Researcher: The target is a c-type cytochrome from Chengkuizengella: MSKMKKVFIIISLITIFTTACGDNNNVSEENQTSTAVDKNSPAYEIYQQNGCISCHGTDLEGKMGSLTNLQDVGARLNEDEIKNTLLNGKTGTVMPAYGESLSEEDIDTLTSWLSENQ

The starting antibody Fv, numbered sequentially along each chain, is: VH: QVQLVQSEAEVKKPGSSVKVSCKASGGTKVRQIASWVRQAPGQGLEWMGGIYTSYDLPNYAQKFQGRVTITADKSTSTAYMELSSLRSEDTAVYYCARVAHTKRRGGKNYTYYWGQGTLVTVSS VL: DIQMTQSPSSLSASVGDRVTITCRASQSIMHFLNWYQQKPGKAPKLLIYAASNLESGVPSRFSGSGSGTDFTLTISSLQPEDFATYYCQQKVNGPKTFGQGTKVEIK

The two are predicted to dock like this:
């Protein structure tokens, strides 16, 4: 296992993230795609700093099955749906609401960035 | 410094409506999320709903769905909560709460502000 | 809606006591929990955000812990100004529900 996985497991083994992200180990063939995540972008900084990696992965591959994979989220959801999910989360799931903790600018930056993932 | 001032106390009859205002001052560049929380006499806090003012996206507690309408007027920095079909159990202090963000990286970059509360008394 | 249950509903304590208040969620809310203090006739005041982070200007005798469904607010040495009612609130998603409150009274 990679050193990055051990770091995530340690953070997730603070028990919050493992429990919060559900119990499915994701195995996604989408992780083999040519999708190169720009980890220097302002959007990725917001994504990383707000703990999105624990459920959605370092490369947006998803850690809880295909529903947490964000590499093609723009093909499944339009901008308004992505924004609403970021603002309000998904009731009945572990996807949290970020409407209070993220500014409008940061919400818009994440929304635009995620919508480009077709 | 951001301050929230709510409208004055009201006495209402059952079956009527009330509209409580919440005006923000001192923070015009700050993001406005308006939430409404009520507290009946001697009781706990109850979340009613909120609105993302820039997106005009309200969200309501299921208990109040259909009776509550939350709106905002960005030109006056004022949020409103309207509760219809009032009953005696709606007698409560109604608080507004708003969120403002800063441009700091890392850590918490937002602050909560609370209004002074508005007493609404529903009696026949 | 996610139900939040606080324990105890009230307690009596002396200045200098260690006070512990618990909050339980009906489903996982991860770390998306706030603690508030409310004095009579006043609006609530945020003490702890995201389960364990101290709000600016709040004394360090206040601390929060927990994740998932079980959370604790601790006052390490109770002061005269700490006699108040304390509330937890989950902010994970959906309606942002409060616990029923815990009144801390002078013994």
């Amino acid at each position: 296992m990679s050193k990055m996985k051990k770091v995530f497991i340690i953070i997730s083994l603070i028990t919050i993230f493992t429990t919060a992200c559900g119990d499915n180990n994701n195995v996604s063939e989408e992780n083999q795609t040519s999708t190169a995540v720009d980890k220097n972008s302002p959007a990725y900084e917001i994504y990383q700093q707000n703990g999105c990696i624990s459920c959605h992965g370092t490369d947006l591959e998803g850690k809880m099955g295909s529903l947490t994979n964000l590499q093609d989220v723009g093909a499944r959801l339009n901008e308004d749906e992505i924004k609403n999910t970021l603002l309000n989360g998904k009731t009945g799931t572990v996807m949290p609401a970020y409407g209070e903790s993220l500014s409008e600018e940061d919400i818009d930056t994440l929304t635009s960035w995620l919508s480009e993932n077709q | 410094q951001v301050q929230l001032v709510q409208s004055e106390a009201e006495v209402k009859k059952p079956g009527s409506s009330v509209k409580v205002s919440c005006k923000a001052s001192g923070g015009t560049k700050v993001r406005q999320i308006a939430s409404w929380v009520r507290q009946a006499p001697g009781q706990g806090l109850e979340w009613m709903g909120g609105i993302y003012t820039s997106y005009d996206l309200p969200n309501y507690a299921q208990k109040f769905q259909g009776r509550v309408t939350i709106t905002a007027d960005k030109s006056t920095s004022t949020a409103y909560m309207e509760l219809s079909s009032l009953r005696s159990e709606d007698t409560a202090v109604y608080y507004c709460a708003r969120v403002a963000h800063t441009k700091r990286r890392g850590g918490k970059n937002y602050t909560y502000y609370w209004g002074q509360g508005t007493l609404v008394t529903v009696s026949s | 809606d996610i139900q939040m249950t606080q324990s105890p509903s009230s307690l009596s304590a002396s200045v200098g006591d260690r006070v512990t208040i618990t909050c339980r969620a009906s489903q996982s809310i991860m770390h998306f929990l706030n603690w508030y203090q409310q004095k009579p006739g006043k609006a609530p005041k945020l003490l702890i955000y995201a389960a364990s982070n101290l709000e600016s200007g709040v004394p360090s005798r206040f601390s929060g812990s927990g994740s998932g469904t079980d959370f604790t607010l601790t006052i390490s040495s109770l002061q005269p100004e700490d006699f108040a009612t304390y509330y937890c609130q989950q902010k994970v998603n959906g309606p942002k529900t409060f616990g029923q409150g815990t009144k801390v009274e002078i013994k």

Modeller: All structures and binding effects here come from a prediction model, not from laboratory measurement.

Researcher: What do heavy Val99Asn, Gly106Tyr and Tyr112Lys, all in CDR-H3, do in the first round?

Modeller: The variant ranks far worse, so the starting design remains the current lead. Heavy Val99 originally rests against target Glu100, heavy Tyr112 hydrogen-bonds to that glutamate, and heavy Gly106 grazes target Gln49. The variant has no reliable pose, so disruption around the glutamate is only a plausible explanation.

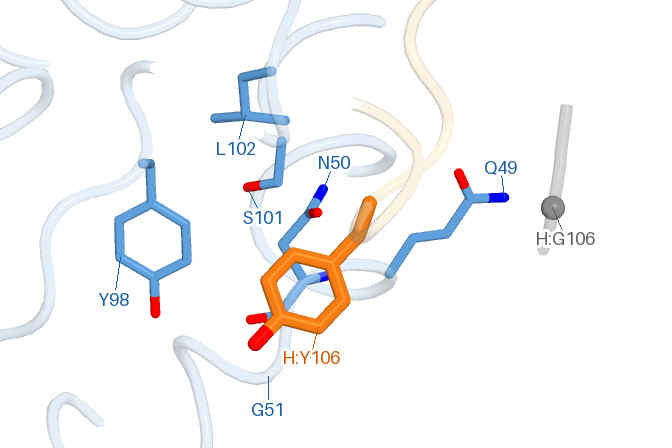
Heavy Gly106Tyr is overlaid on the earlier pose near target Gln49, Asn50 and Ser101, with the old side chain gray, the new one orange and target residues blue. Only one of the repeated predictions is pictured each time, with dashes for its possible hydrogen bonds; the discussion ignores those that don't recur across predictions.

Researcher: What about heavy Tyr55Val and Lys103Asn with light Phe32Ile?

Modeller: Predicted binding is about the same, and the current lead stays. In CDR-H2, heavy Tyr55 lies against target Lys83, Leu87 and Glu104, hydrogen-bonding to the Glu104 backbone and Asp108. Valine keeps only the lysine contact. Heavy Asn103 brushes target Glu105, and light Ile32, in CDR-L1, still meets target Pro96. The contacts don't explain why losing the tyrosine costs so little.

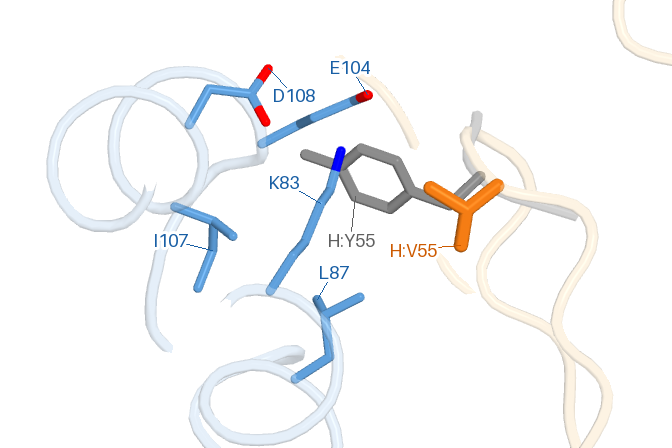
Heavy Tyr55Val is shown with target Lys83, Leu87, Glu104 and Asp108.

Researcher: How do heavy Val99Arg, Gly106Asn and Tyr110Arg fare?

Modeller: They rank far worse and are dropped. The substitutions replace heavy Val99 against target Glu100 and heavy Tyr110 against target Ser101, and no dependable complex emerges. Arginine could in principle pair with the glutamate, but it may be too long for the space valine occupies.

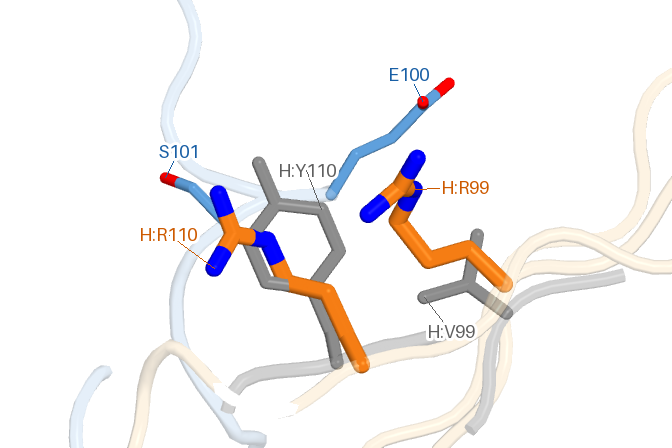
Heavy Val99Arg and Tyr110Arg appear beside target Glu100 and Ser101.

Researcher: And heavy Ile33Phe in CDR-H1 with light Val92Phe in CDR-L3?

Modeller: This variant is predicted to bind more tightly, and both substitutions enter the current lead. Heavy Phe33 sits against target Glu100, as isoleucine does. Light Phe92 keeps the contact with target Pro96 and the backbone hydrogen bond to Ala97, while also reaching target Val94. Light Met30 loosens from that valine, and light Asn93 leaves target Gly89. The larger rings may cover the surface better, though neither can be credited alone.

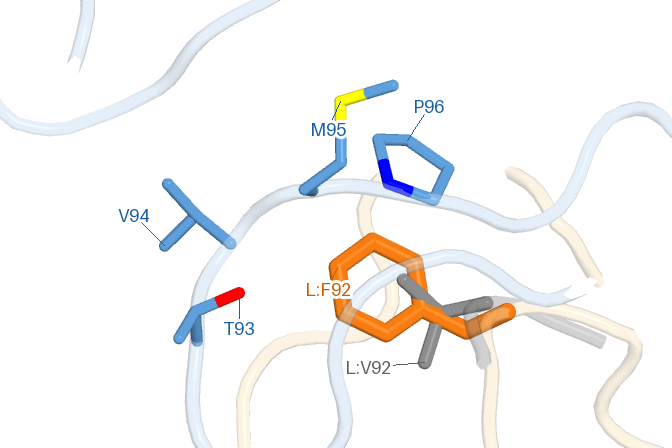
Light Val92Phe is shown with target Val94, Met95 and Pro96.

Researcher: On that design, what follows from heavy Tyr55Thr, Gly106Ala and Tyr110Asn?

Modeller: The result is predicted to bind more weakly and is set aside. Heavy Thr55 touches only target Lys83, losing the tyrosine's hydrogen bonds and broad packing. Heavy Asn110 exchanges packing against target Ser101 for a hydrogen bond to the Glu100 backbone, while heavy position 106 has no stable contact either way. Since valine at heavy 55 is tolerated with similar losses, the substitution at heavy 110 may contribute.

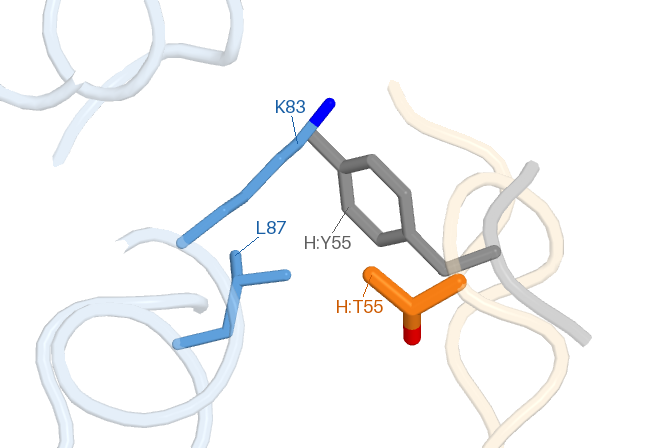
Heavy Tyr55Thr appears near target Lys83 and Leu87, with the old binder overlaid on the new pose.

Researcher: How about heavy Tyr52Arg, Ser54Arg and Tyr55Asn, all in CDR-H2?

Modeller: That combination ranks far worse, leaving the current lead in place. Heavy Tyr52 normally lies against target Leu87 and Gly99 and hydrogen-bonds to the Leu87 backbone, while heavy Ser54 bonds to target Glu104. The variant cannot be placed with confidence. Replacing both tyrosines with polar side chains probably removes the nonpolar cover over that leucine.

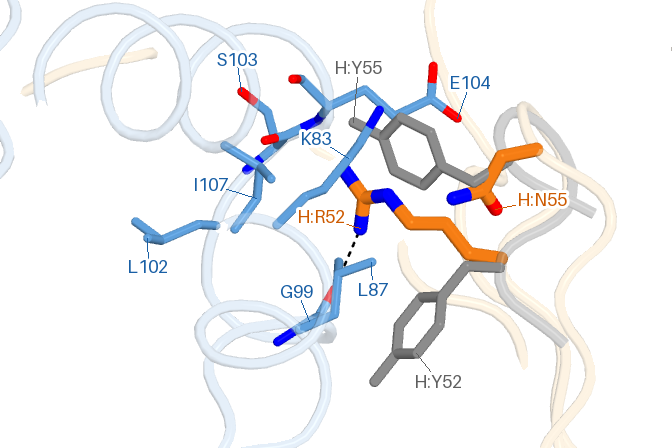
Heavy Tyr52Arg and Tyr55Asn are shown with target Lys83, Leu87, Gly99 and Glu104.

Researcher: What happens with light Met30Ile and Glu55Tyr?

Modeller: The ranking is essentially unchanged, and neither is kept. Light Met30, in CDR-L1, only skims target Cys21, Val94 and Pro96, and isoleucine skims just the proline. Light position 55, in CDR-L2, engages nothing steadily before or after. Some heavy-chain contacts disappear, including the hydrogen bond from heavy Tyr112 to target Glu100, which suggests that bond is dispensable.

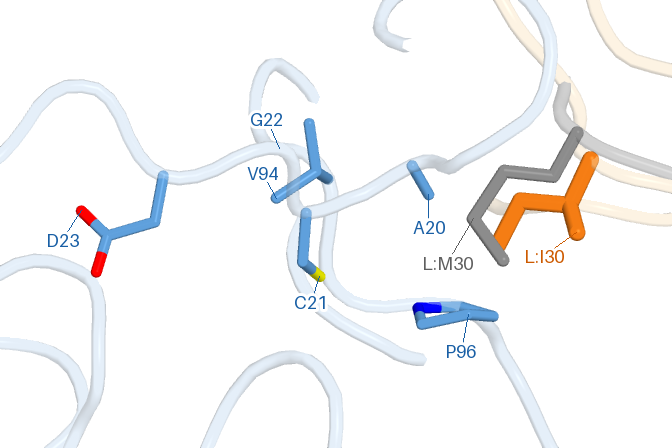
Light Met30Ile appears near target Cys21, Val94 and Pro96.

Researcher: What do light Phe92Leu and Asn93Phe do?

Modeller: They are predicted to bind far worse and are discarded. Light Asn93 hydrogen-bonds to the backbone of target Lys90, Thr93 and Met95. A phenylalanine ring cannot make those bonds and merely leans on target Lys90 and Thr91. Light Leu92 holds target Pro96 and Ala97 but loses Val94. The missing hydrogen bonds are a likely cause, though the two substitutions aren't separated.

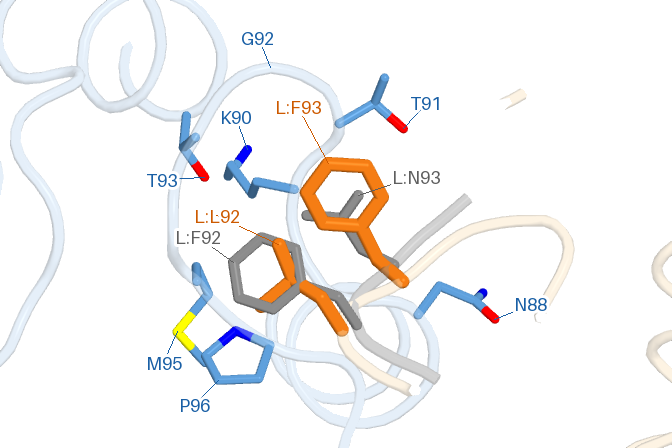
Light Asn93Phe and Phe92Leu are shown with target Lys90, Thr91, Thr93, Met95 and Pro96.

Researcher: And heavy Arg31Ser with light Gly94Ala?

Modeller: The variant ranks about level with the current lead, which stands. Heavy position 31, in CDR-H1, has no lasting contact with either side chain. Light Gly94, in CDR-L3, grazes target Asn88 and Thr91, and alanine gives that up. Light Asn93 loses its bonds to target Lys90 and Thr93, while light Lys96 gains a salt bridge to target Glu100, possibly compensating.

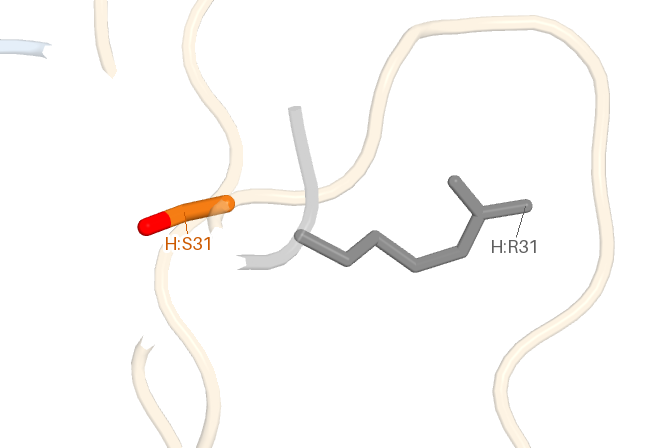
Heavy Arg31Ser is shown with no target residue close enough to draw.

Researcher: Where does a round with heavy Tyr110Asn and light Lys91Val land?

Modeller: It ranks worse, and neither substitution carries forward. Light Lys91, in CDR-L3, forms a salt bridge with target Glu100, which the short, uncharged valine hardly reaches. Heavy Asn110 again trades packing on target Ser101 for a bond to the Glu100 backbone. Heavy Arg104 gains a salt bridge to target Glu105, apparently too little to offset the losses.

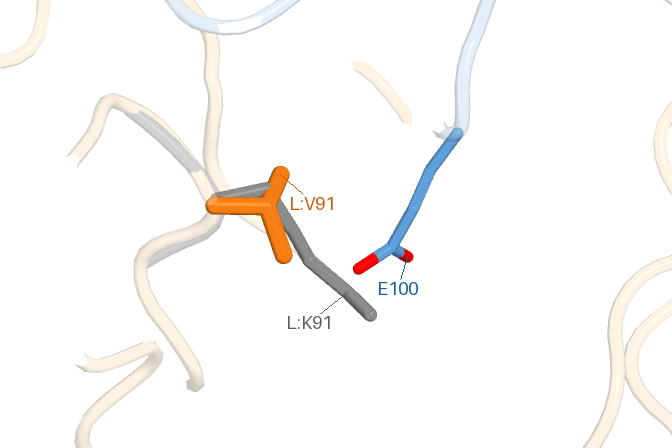
Light Lys91Val appears beside target Glu100, with the old binder overlaid on the new pose.

Researcher: What about heavy Lys103Arg with light Phe32Gln?

Modeller: Binding is predicted to be weaker, so the current lead is retained. Heavy Arg103, in CDR-H3, turns a glancing contact with target Glu105 into a salt bridge, but light Gln32 lets go of target Pro96. Isoleucine keeps that contact in an earlier, neutral round, so this position seems to prefer a nonpolar side chain against the proline.

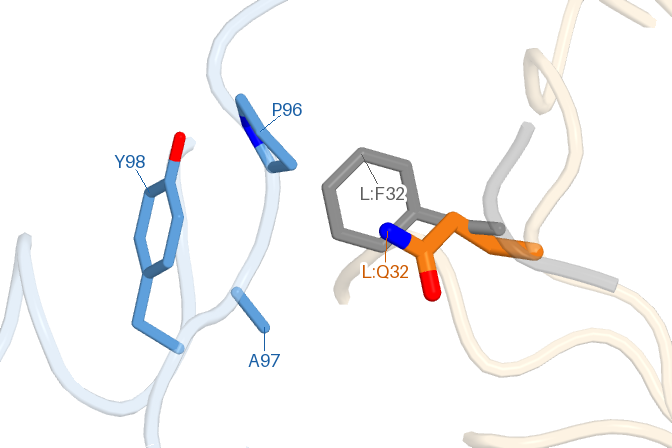
Light Phe32Gln is shown with target Pro96, Ala97 and Tyr98.

Researcher: How do heavy Tyr52Pro and Val99Glu fare with light Phe32Leu?

Modeller: They rank far worse and are not adopted. The original residues meet target Leu87 and Gly99, Glu100, and Pro96 respectively, and the variant has no trustworthy pose. Glutamate at heavy 99 may repel target Glu100, and proline may distort CDR-H2.

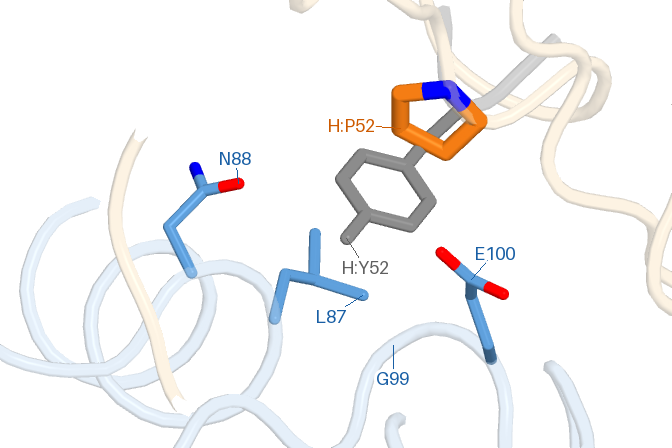
Heavy Tyr52Pro is overlaid on the earlier pose near target Leu87, Asn88, Gly99 and Glu100.

Researcher: And heavy Tyr52Val with light Met30Leu?

Modeller: This pair is predicted to bind worse and is left behind. Heavy Val52 still touches target Leu87 but loses the backbone hydrogen bond and the contact with Gly99. Light Leu30 just skims target Pro96, as the tolerated isoleucine does, so the tyrosine's lost reach and hydroxyl are the likelier cause.

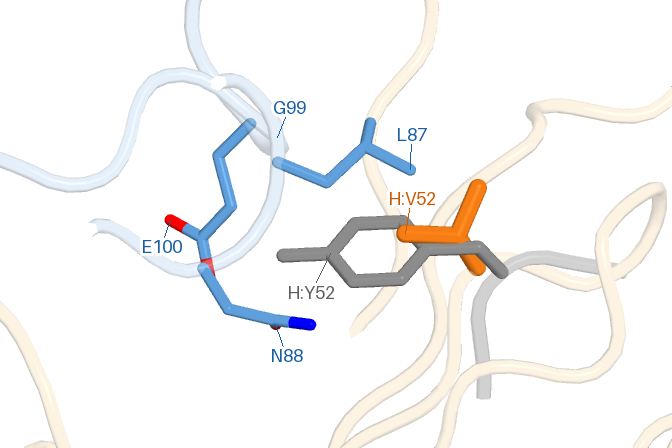
Heavy Tyr52Val appears with target Leu87, Asn88 and Gly99.

Researcher: What comes of heavy Ser54Arg, Val99Ser and His101Thr?

Modeller: The design ranks better and becomes the current lead, with all three kept. Heavy Arg54 replaces a hydrogen bond to target Glu104 with salt bridges to Glu104 and Asp108. Heavy Ser99 hydrogen-bonds to target Glu100, where valine only packs. Heavy Thr101, in CDR-H3, keeps the bond to the Glu100 backbone, loses the one to target Leu102, and lies along target Ser101 to Ser103. Elsewhere, heavy Lys103 pairs with target Asp106 and heavy Lys108 bonds to target Asn50, while heavy Tyr110 and Tyr112 lose their contacts. A better polar match to this acidic surface is plausible, but no substitution is isolated.

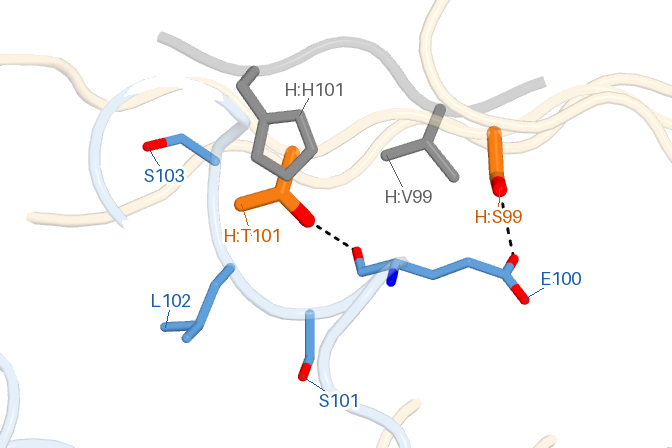
Heavy His101Thr and Val99Ser are shown with target Glu100, Ser101, Leu102 and Ser103.

Researcher: From there, what do heavy Ser99Asp and light Phe32Tyr do?

Modeller: They rank far worse, so both are rejected. Heavy Ser99 bonds to target Glu100 and light Phe32 rests on target Pro96 and Tyr98, but the variant yields no convincing complex. Aspartate would put like charges together, and tyrosine's added hydroxyl might also fit poorly.

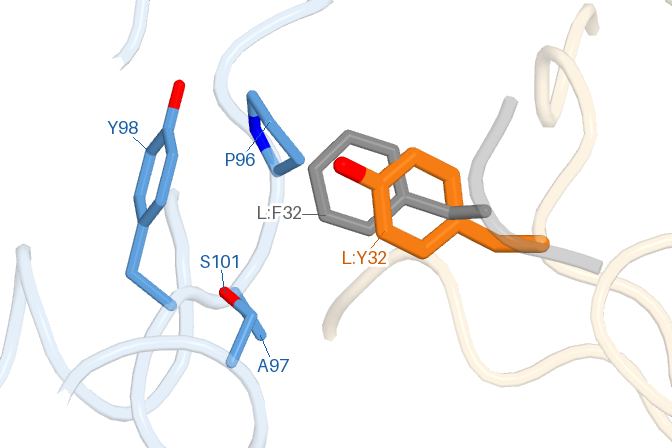
Light Phe32Tyr appears near target Pro96, Ala97, Tyr98 and Ser101.

Researcher: And heavy Arg31Lys, Phe33Ser and Arg54Tyr?

Modeller: The variant is predicted to bind more weakly, and the current lead holds. Heavy Tyr54 still touches target Glu104 but lacks the charge for either salt bridge, a likely cost. Heavy Ser33 meets target Glu100 with a much smaller side chain, and heavy Lys31 loses a faint contact with Glu104.

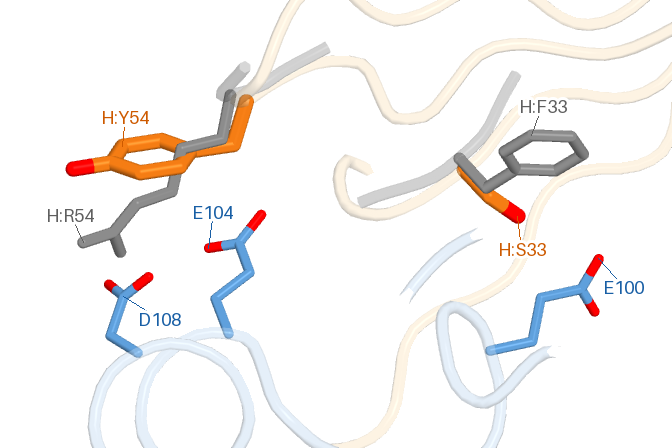
Heavy Arg54Tyr and Phe33Ser are shown with target Glu100, Glu104 and Asp108.

Researcher: Which design is best overall?

Modeller: It carries heavy Ile33Phe, Ser54Arg, Val99Ser and His101Thr with light Val92Phe. It ranks far better than the start and has a confidently predicted interface. Its sequence is: VH: QVQLVQSEAEVKKPGSSVKVSCKASGGTKVRQFASWVRQAPGQGLEWMGGIYTRYDLPNYAQKFQGRVTITADKSTSTAYMELSSLRSEDTAVYYCARSATTKRRGGKNYTYYWGQGTLVTVSS VL: DIQMTQSPSSLSASVGDRVTITCRASQSIMHFLNWYQQKPGKAPKLLIYAASNLESGVPSRFSGSGSGTDFTLTISSLQPEDFATYYCQQKFNGPKTFGQGTKVEIK

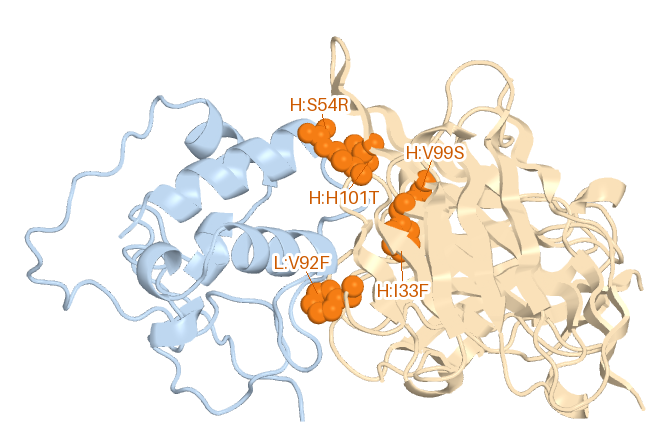
The whole final complex shows the target in pale blue, the binder in pale orange and side chains that differ from the start as orange spheres.

Researcher: What does this target want from a binder?

Modeller: The predictions favor positive or hydrogen-bonding partners for its acidic residues: light Lys91 and a small heavy Ser99 at target Glu100, with heavy Phe33 alongside, heavy Arg54 at target Glu104 and Asp108, and heavy Lys103 at target Asp106. They favor rings on the nonpolar patches, with heavy Tyr52 and the more replaceable Tyr55 over target Leu87, and light Phe32 and Phe92 around target Pro96. Light Asn93 supplies an amide for the target loop's exposed backbone.

They disfavor acidic or long side chains at heavy 99, losing the tyrosine at heavy 52, removing the charge at light 91 or heavy 54, a polar residue at light 32, and a ring at light 93. Because every round combines substitutions, each of these preferences remains an inference.